# Fitting a minibinder to a sigma-70 region 4 domain

How can a small helical protein cover exposed aromatic and aliphatic side chains while accommodating the charged groups around them? That is the problem posed by this site on an RNA polymerase sigma-70 region 4 domain-containing protein from Nocardia. Every structure and binding outcome here comes from computation, not experiment.

Target sequence: MSIEAEDARRIFIEEYRFLREGWMSHESIARKFGISVATLQTRVMRYGCMVLTAAEQRASDHLDHLIERGEPFTADELSGVEDTVVFWLIGTALKRGRIRSSQAETGRKHRASVYTPVGGHR

Starting binder, 89 residues long: SEEEEARELIREFQRAVRAGREPSISLVAFGDIASKYFGMDINNTEEVARVVEALSDKTLEEALADASRDPERNAAIVEALERERERRA

The two are predicted to dock like this:
Amino acid sequence: MSIEAEDARRIFIEEYRFLREGWMSHESIARKFGISVATLQTRVMRYGCMVLTAAEQRASDHLDHLIERGEPFTADELSGVEDTVVFWLIGTALKRGRIRSSQAETGRKHRASVYTPVGGHR
Amino acid sequence: SEEEEARELIREFQRAVRAGREPSISLVAFGDIASKYFGMDINNTEEVARVVEALSDKTLEEALADASRDPERNAAIVEALERERERRA
């Protein structure tokens, strides 16, 4: 990674963190940066710099609870926080192998994906 | 610069609120700065609610009294404050 690229990364993380710690939504930050919310989400995931508000931390804790219960759930059970955070929480759980998507497993089409905790039949 | 001064005011507000101290600027002033320089939509109750949830009970009541001095201008701020006060009750 070049010095210019490392500096750009550091500046992005510092500015993103400042805005998130100031309670700005991902939608507002993307607007400020002149990029799409999808681009912002990709960078936050790539750099591993997600910052959650207290309410978003509660949604993260609720996801942990859903996973512990072992029952299938949908993204709708993580209401009250912006979609960017919901997708980040679920995407992270998928990557870490904590949940699986039923649509990928069954080939069936649903209006919403169903997520099943791994090891739920324990 | 004006933006650098605005950043420092936001940082101080954030530090005070996280520490449970009374911030040096009001919630209304914070909203004006965040709107002008950093993209917050102070007319969206959900945007403001993130800040309001972090306030101490004392700061919440002071902010409600302050924002209510101009309730048409501060409608979303007042709504977020009233909602949070009810949630805590």

Each trial mutates the working design, meaning the best binder so far.

## Around the target's Trp23 and Met24

What happens when the binder takes Arg11Leu, Met40Ala and Glu47Ser together? Arg11 rests on the target's Phe18, Met40 touches its Met24, and Glu47 hydrogen-bonds to its Ser25 and Ser28. The variant is a poorer predicted binder. It cannot be placed reliably on the target, perhaps because the shorter side chains no longer reach their partners.

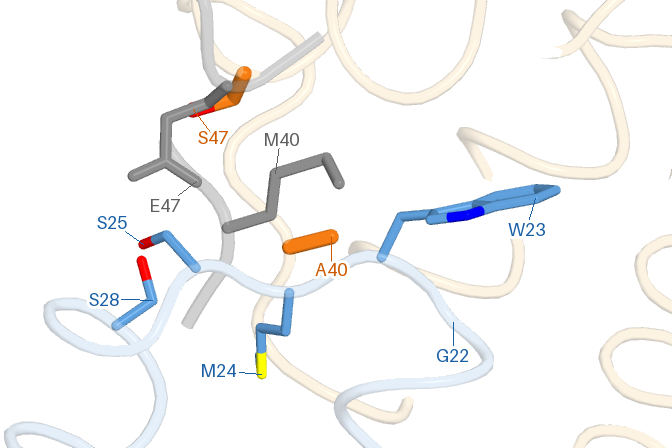
Met40Ala and Glu47Ser near the target's Met24, Ser25 and Ser28, with old side chains gray, new ones orange and target residues blue. In every panel, a dashed line is a polar contact in that particular model; a bond that most other predictions lack is treated as absent in the text.

What does Ala54Asn do in helix 3, where the alanine lies against the target's Trp23? It gives a better predicted binder, which becomes the working design. Asn54 keeps that contact and adds a hydrogen bond to the tryptophan, a plausible source of the gain. Meanwhile, the binder's Phe30 shifts from the target's Trp23 to its Met24.

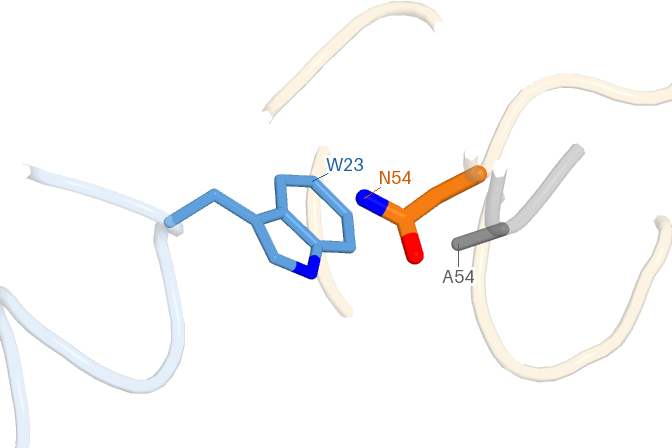
Ala54Asn beside the target's Trp23.

How does Gln14Phe fare in helix 1? The glutamine leans on the target's Glu21 and hydrogen-bonds to its backbone. The result is a poorer predicted binder, with no dependable bound model. A phenyl ring cannot replace that hydrogen bond and may be too bulky here.

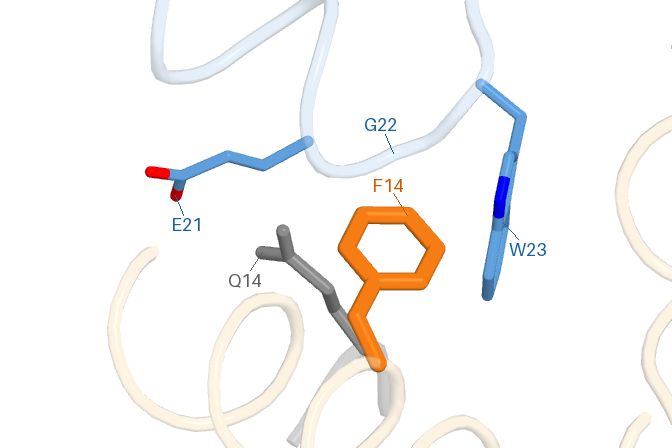
Gln14Phe near the target's Glu21, Gly22 and Trp23.

What follows from Phe30Ser, Asp41Gln and Arg50Gln? Phe30 in helix 2 meets the target's Met24, the loop residue Asp41 grazes its Ser28 and Arg31, and Arg50 in helix 3 touches its Ser25. Together they make a far poorer predicted binder whose position is uncertain. Losing the aromatic ring could matter, but no mutation is isolated.

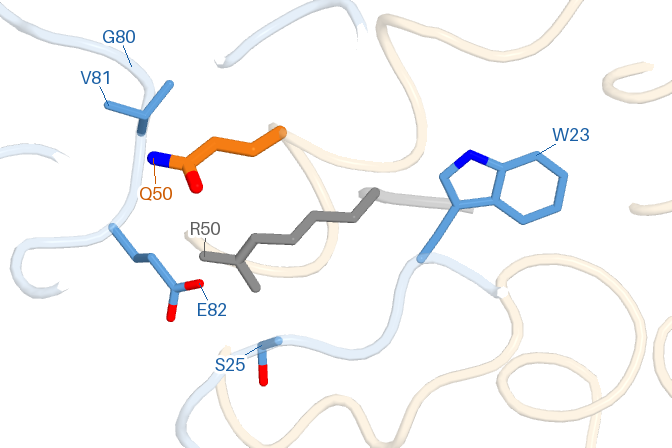
Arg50Gln, overlaid on the earlier design's pose, near the target's Trp23, Ser25 and Glu82.

## The target's Arg58 and Glu21

What comes of Glu53Met, which replaces a helix 3 glutamate salt-bridged to the target's Arg58? This is a poorer predicted binder, and no clear complex emerges. Neutral methionine cannot keep the charge pair, which may matter in this version of the interface.

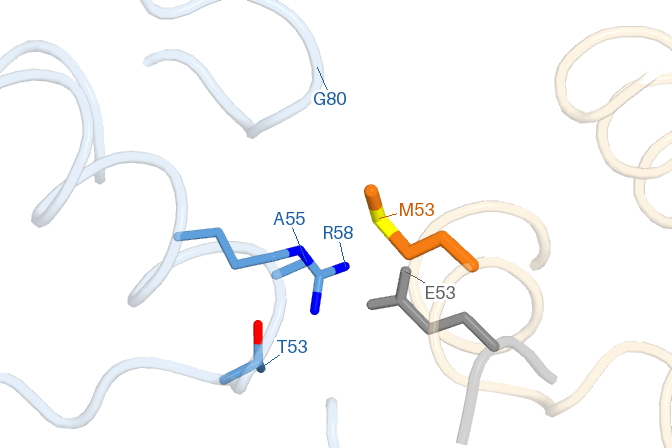
Glu53Met near the target's Thr53, Ala55 and Arg58.

What if Glu4Ala, Gln14Ala and Gly31Ala come together? Of the old residues, only Gln14 steadily touches the target, at Glu21. The combination is a far better predicted binder, and all three mutations are carried forward. Ala14 and the binder's Arg18 now meet the target's Trp23, although Glu53 loses its salt bridge. A small residue at 14 may let helix 1 settle closer, and alanine at 31 may steady helix 2, but the credit cannot be divided.

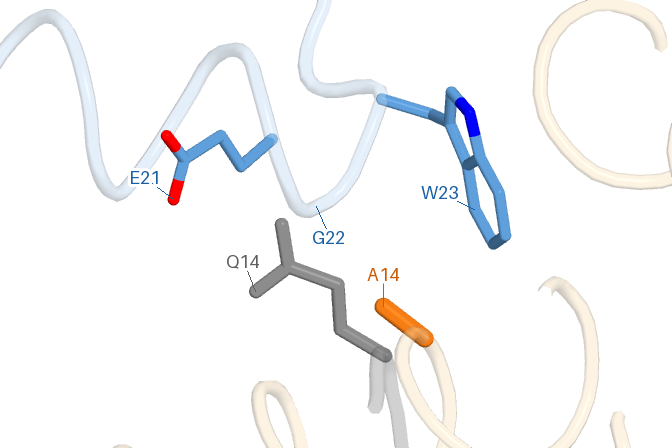
Gln14Ala beside the target's Glu21, Gly22 and Trp23.

## Helices 3 and 1 of the binder

How does helix 3 respond to Glu47Thr, Arg50Met and Val51Tyr? Glu47 hydrogen-bonds to the target's Ser28 and pairs with its Arg31, close to its like-charged Glu27. Arg50 brushes the target's Trp23 and Gly80, while Val51 sits against that tryptophan. A far poorer predicted binder results, lacking a trustworthy pose. Lost polar contacts or crowding by tyrosine could each be responsible.

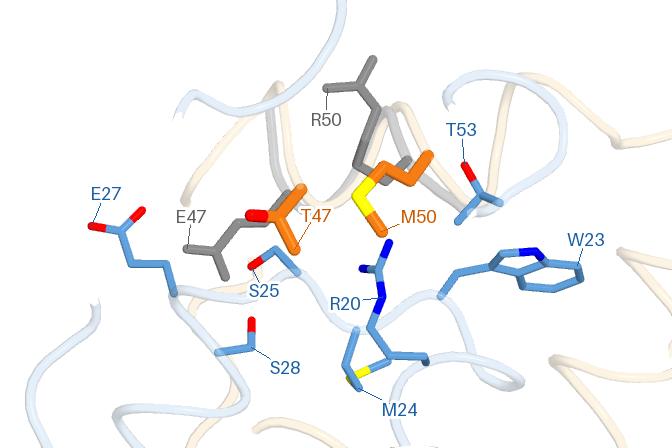
Glu47Thr and Arg50Met, overlaid on the earlier design's pose, near the target's Trp23, Ser25, Glu27 and Ser28.

What about Arg7Ile, Arg18Tyr and Arg50Trp? Arg7 pairs with the target's Glu15 and lies on its Phe18. Arg18 hydrogen-bonds to the target's Glu21 backbone and touches its Trp23, whereas Arg50 makes only glancing contact. The variant is a much poorer predicted binder, with no settled placement. Arginine offers both a nonpolar stem and a charged tip, a combination that may be missed here.

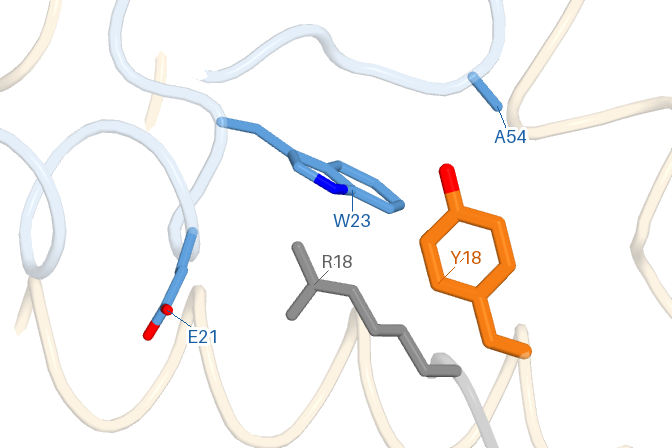
Arg18Tyr near the target's Glu21 and Trp23.

Where do Ala14Asn, Glu53Pro and Asn54Gln lead? Ala14 and Asn54 both contact the target's Trp23, and Glu53 skims its Thr53 and Ala55. They yield a far poorer predicted binder whose contacts cannot be assigned. Proline may disrupt helix 3, and the larger residues at 14 and 54 may crowd the tryptophan.

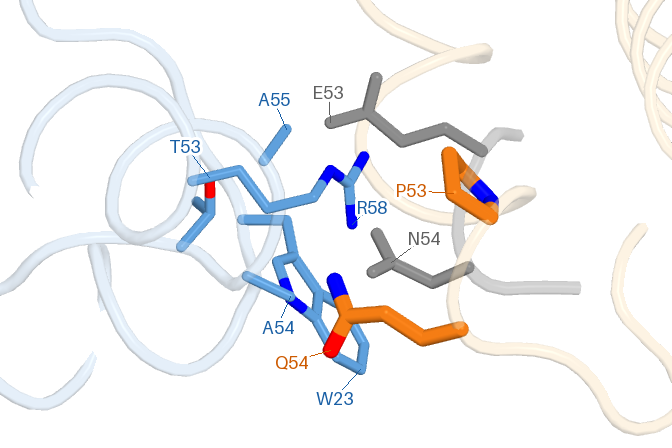
Asn54Gln and Glu53Pro near the target's Trp23, Thr53, Ala55 and Arg58.

## The target's Phe18, Leu19 and Gly22

What does Phe38Ile change in helix 2, where the ring covers the target's Phe18, Leu19 and Met24? It makes a far poorer predicted binder. Isoleucine reaches the same residues, but the binder's Phe30 and Ala34 lose the target's Met24. The flat ring probably fits this patch better than a branched chain does.

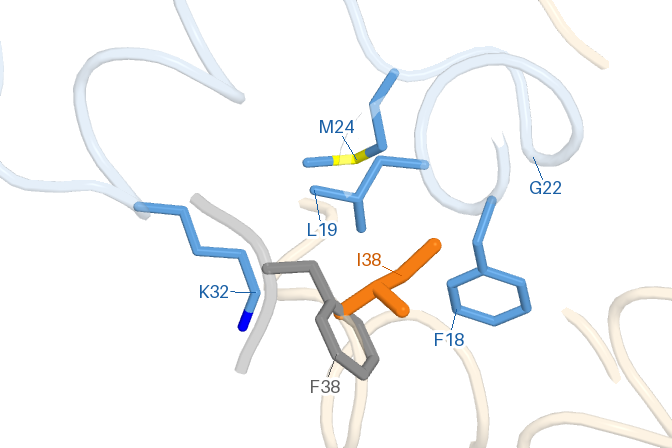
Phe38Ile among the target's Phe18, Leu19 and Met24.

How do Ile10Tyr and Asn43Thr turn out? Ile10 in helix 1 touches the target's Phe18, and the loop residue Asn43 has no lasting target contact. The pair gives a better predicted binder and enters the working design. Tyr10 spans the target's Phe18, Leu19, Gly22 and Met24 and hydrogen-bonds to its Leu19 backbone, while the binder's Arg15 gains a salt bridge to the target's Glu21. Thr43 has no steady partner, so tyrosine is the likelier contributor, though it is not tested alone.

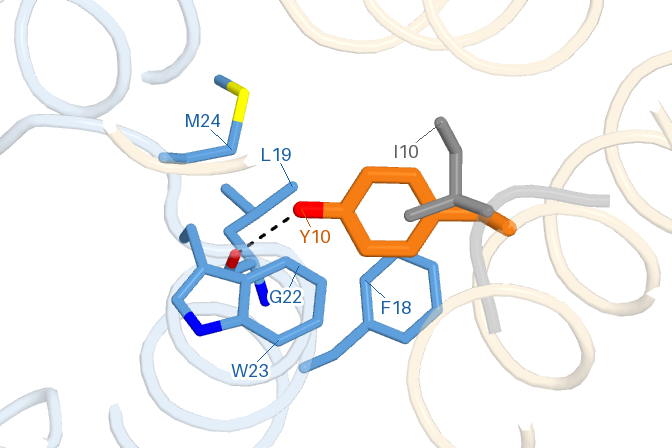
Ile10Tyr with the target's Phe18, Leu19, Gly22 and Met24.

What is the effect of Phe30Leu, now that this ring rests on the target's Gly22? The mutant is a much poorer predicted binder. Leu30 holds no steady contact, and the hydrogen bond from Tyr10 moves from the target's Leu19 backbone to its Gly22 backbone. This suggests that Phe30 helps position the tyrosine.

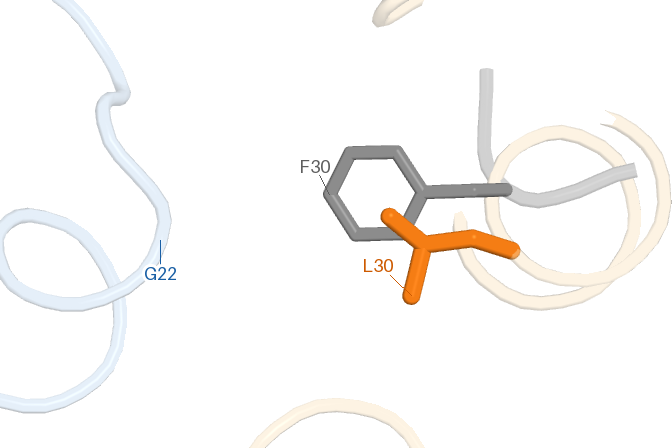
Phe30Leu beside the target's Gly22.

## From the target's Glu15 to its Ser25

What do Arg7Leu and Glu53Ser bring? Arg7 still engages the target's Glu15 and Phe18, while Glu53 scarcely reaches its Ala55 and Arg58. The outcome is a far poorer predicted binder. Leu7 keeps the ring contact without the salt bridge, Ser53 has no steady partner, and the binder's Tyr37 loses its backbone hydrogen bond to the target's Lys32. The missing charge pair seems the likeliest cause, although Ser53 may contribute.

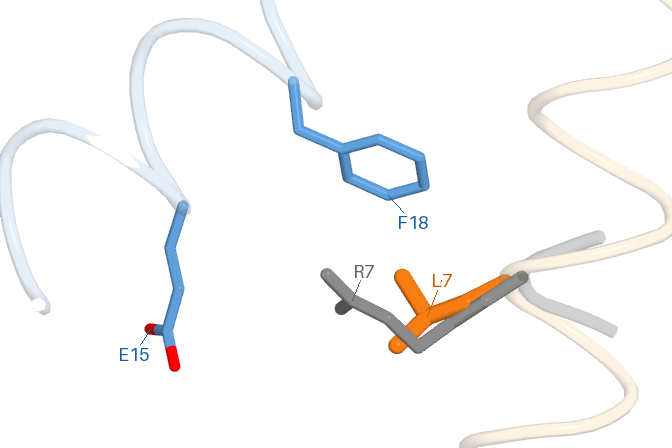
Arg7Leu near the target's Glu15 and Phe18.

How does Arg50Lys compare, given that the arginine lies against the target's Ser25? It is about as good a predicted binder, and the working design keeps arginine. Lys50 only brushes the target's Trp23 and Ser25, suggesting that close packing here matters little, at least while the charge is retained.

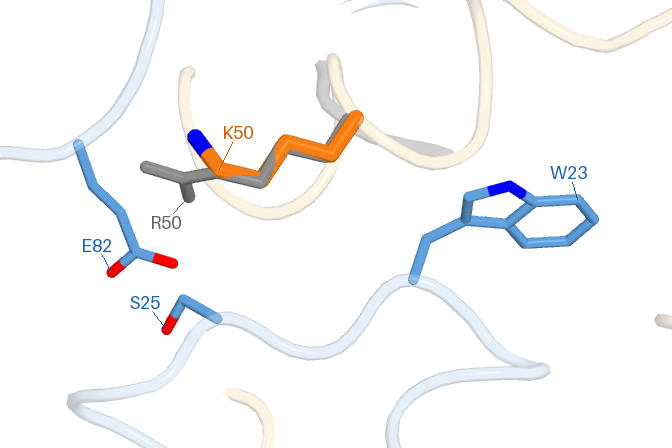
Arg50Lys near the target's Trp23, Ser25 and Glu82.

What happens with Glu3Asp, Met40Leu and Asn54Met? Glu3 grazes the target's Lys32, Met40 touches its Met24, and Asn54 meets its Trp23. This variant is a poorer predicted binder. Asp3 has no steady contact, but Leu40 and Met54 keep their partners, and Met54 also reaches the target's Ala54. These contacts do not explain the decline.

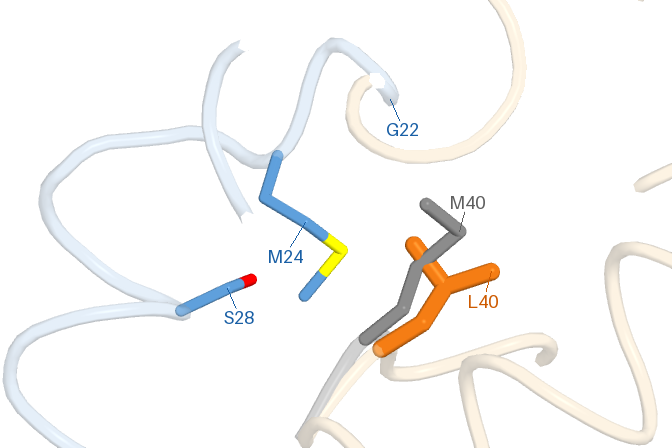
Met40Leu near the target's Gly22, Met24 and Ser28.

How do Ala14Lys, Arg15His and Val51Met fare? Ala14 sits against the target's Glu21 and Trp23, Arg15 pairs with that glutamate, and Val51 touches that tryptophan. They produce a far poorer predicted binder. Lys14 takes over the salt bridge and hydrogen-bonds to the target's Phe18 backbone, His15 loses contact, and Met51 stays on the tryptophan. The binder's Tyr10, Arg11 and Arg18 each lose an interaction, so the added bulk may unsettle helix 1.

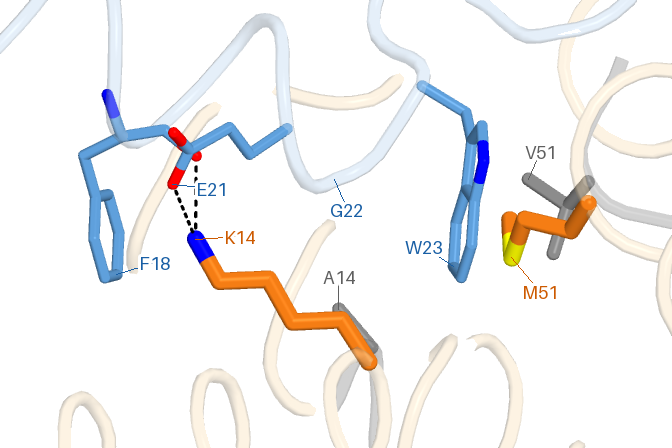
Ala14Lys and Val51Met near the target's Phe18, Glu21 and Trp23.

## The whole interface

The best design overall carries Glu4Ala, Ile10Tyr, Gln14Ala, Gly31Ala, Asn43Thr and Ala54Asn. It is a far better predicted binder than the start, with a confidently modelled interface.

Final sequence: SEEAEARELYREFARAVRAGREPSISLVAFADIASKYFGMDITNTEEVARVVENLSDKTLEEALADASRDPERNAAIVEALERERERRA

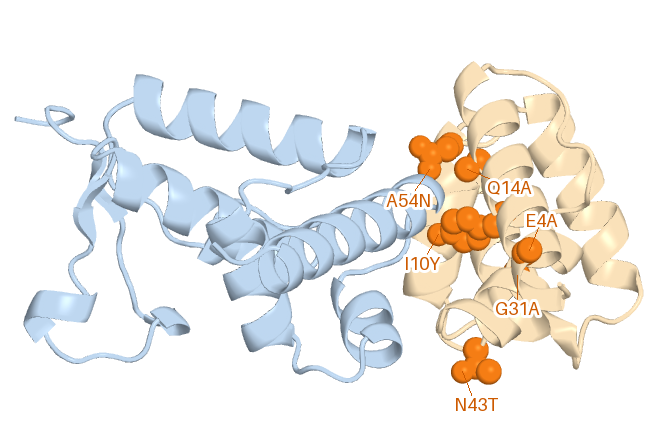
The final complex, with the target pale blue, the binder pale orange and side chains that differ from the start as orange spheres.

The predictions favor aromatic binder residues over the target's Phe18, Leu19 and Gly22: Phe30, Phe38 and a Tyr10 that also hydrogen-bonds to the target backbone. Around the target's Trp23, they favor compact side chains, namely Ala14, Val17, Val51 and the polar Asn54. At the rim, the favored design keeps Arg7 for the target's Glu15, Arg15 and Arg18 for its Glu21, and Glu47 for its Ser25 and Ser28, though these positions are tested only in combinations. Binder position 50 accepts arginine or lysine.

The predictions argue against swapping the helix 2 phenylalanines for aliphatic side chains, against bulk at binder position 14 and, less directly, against enlarging Val51, putting proline in helix 3 or removing the charges that meet the target's rim.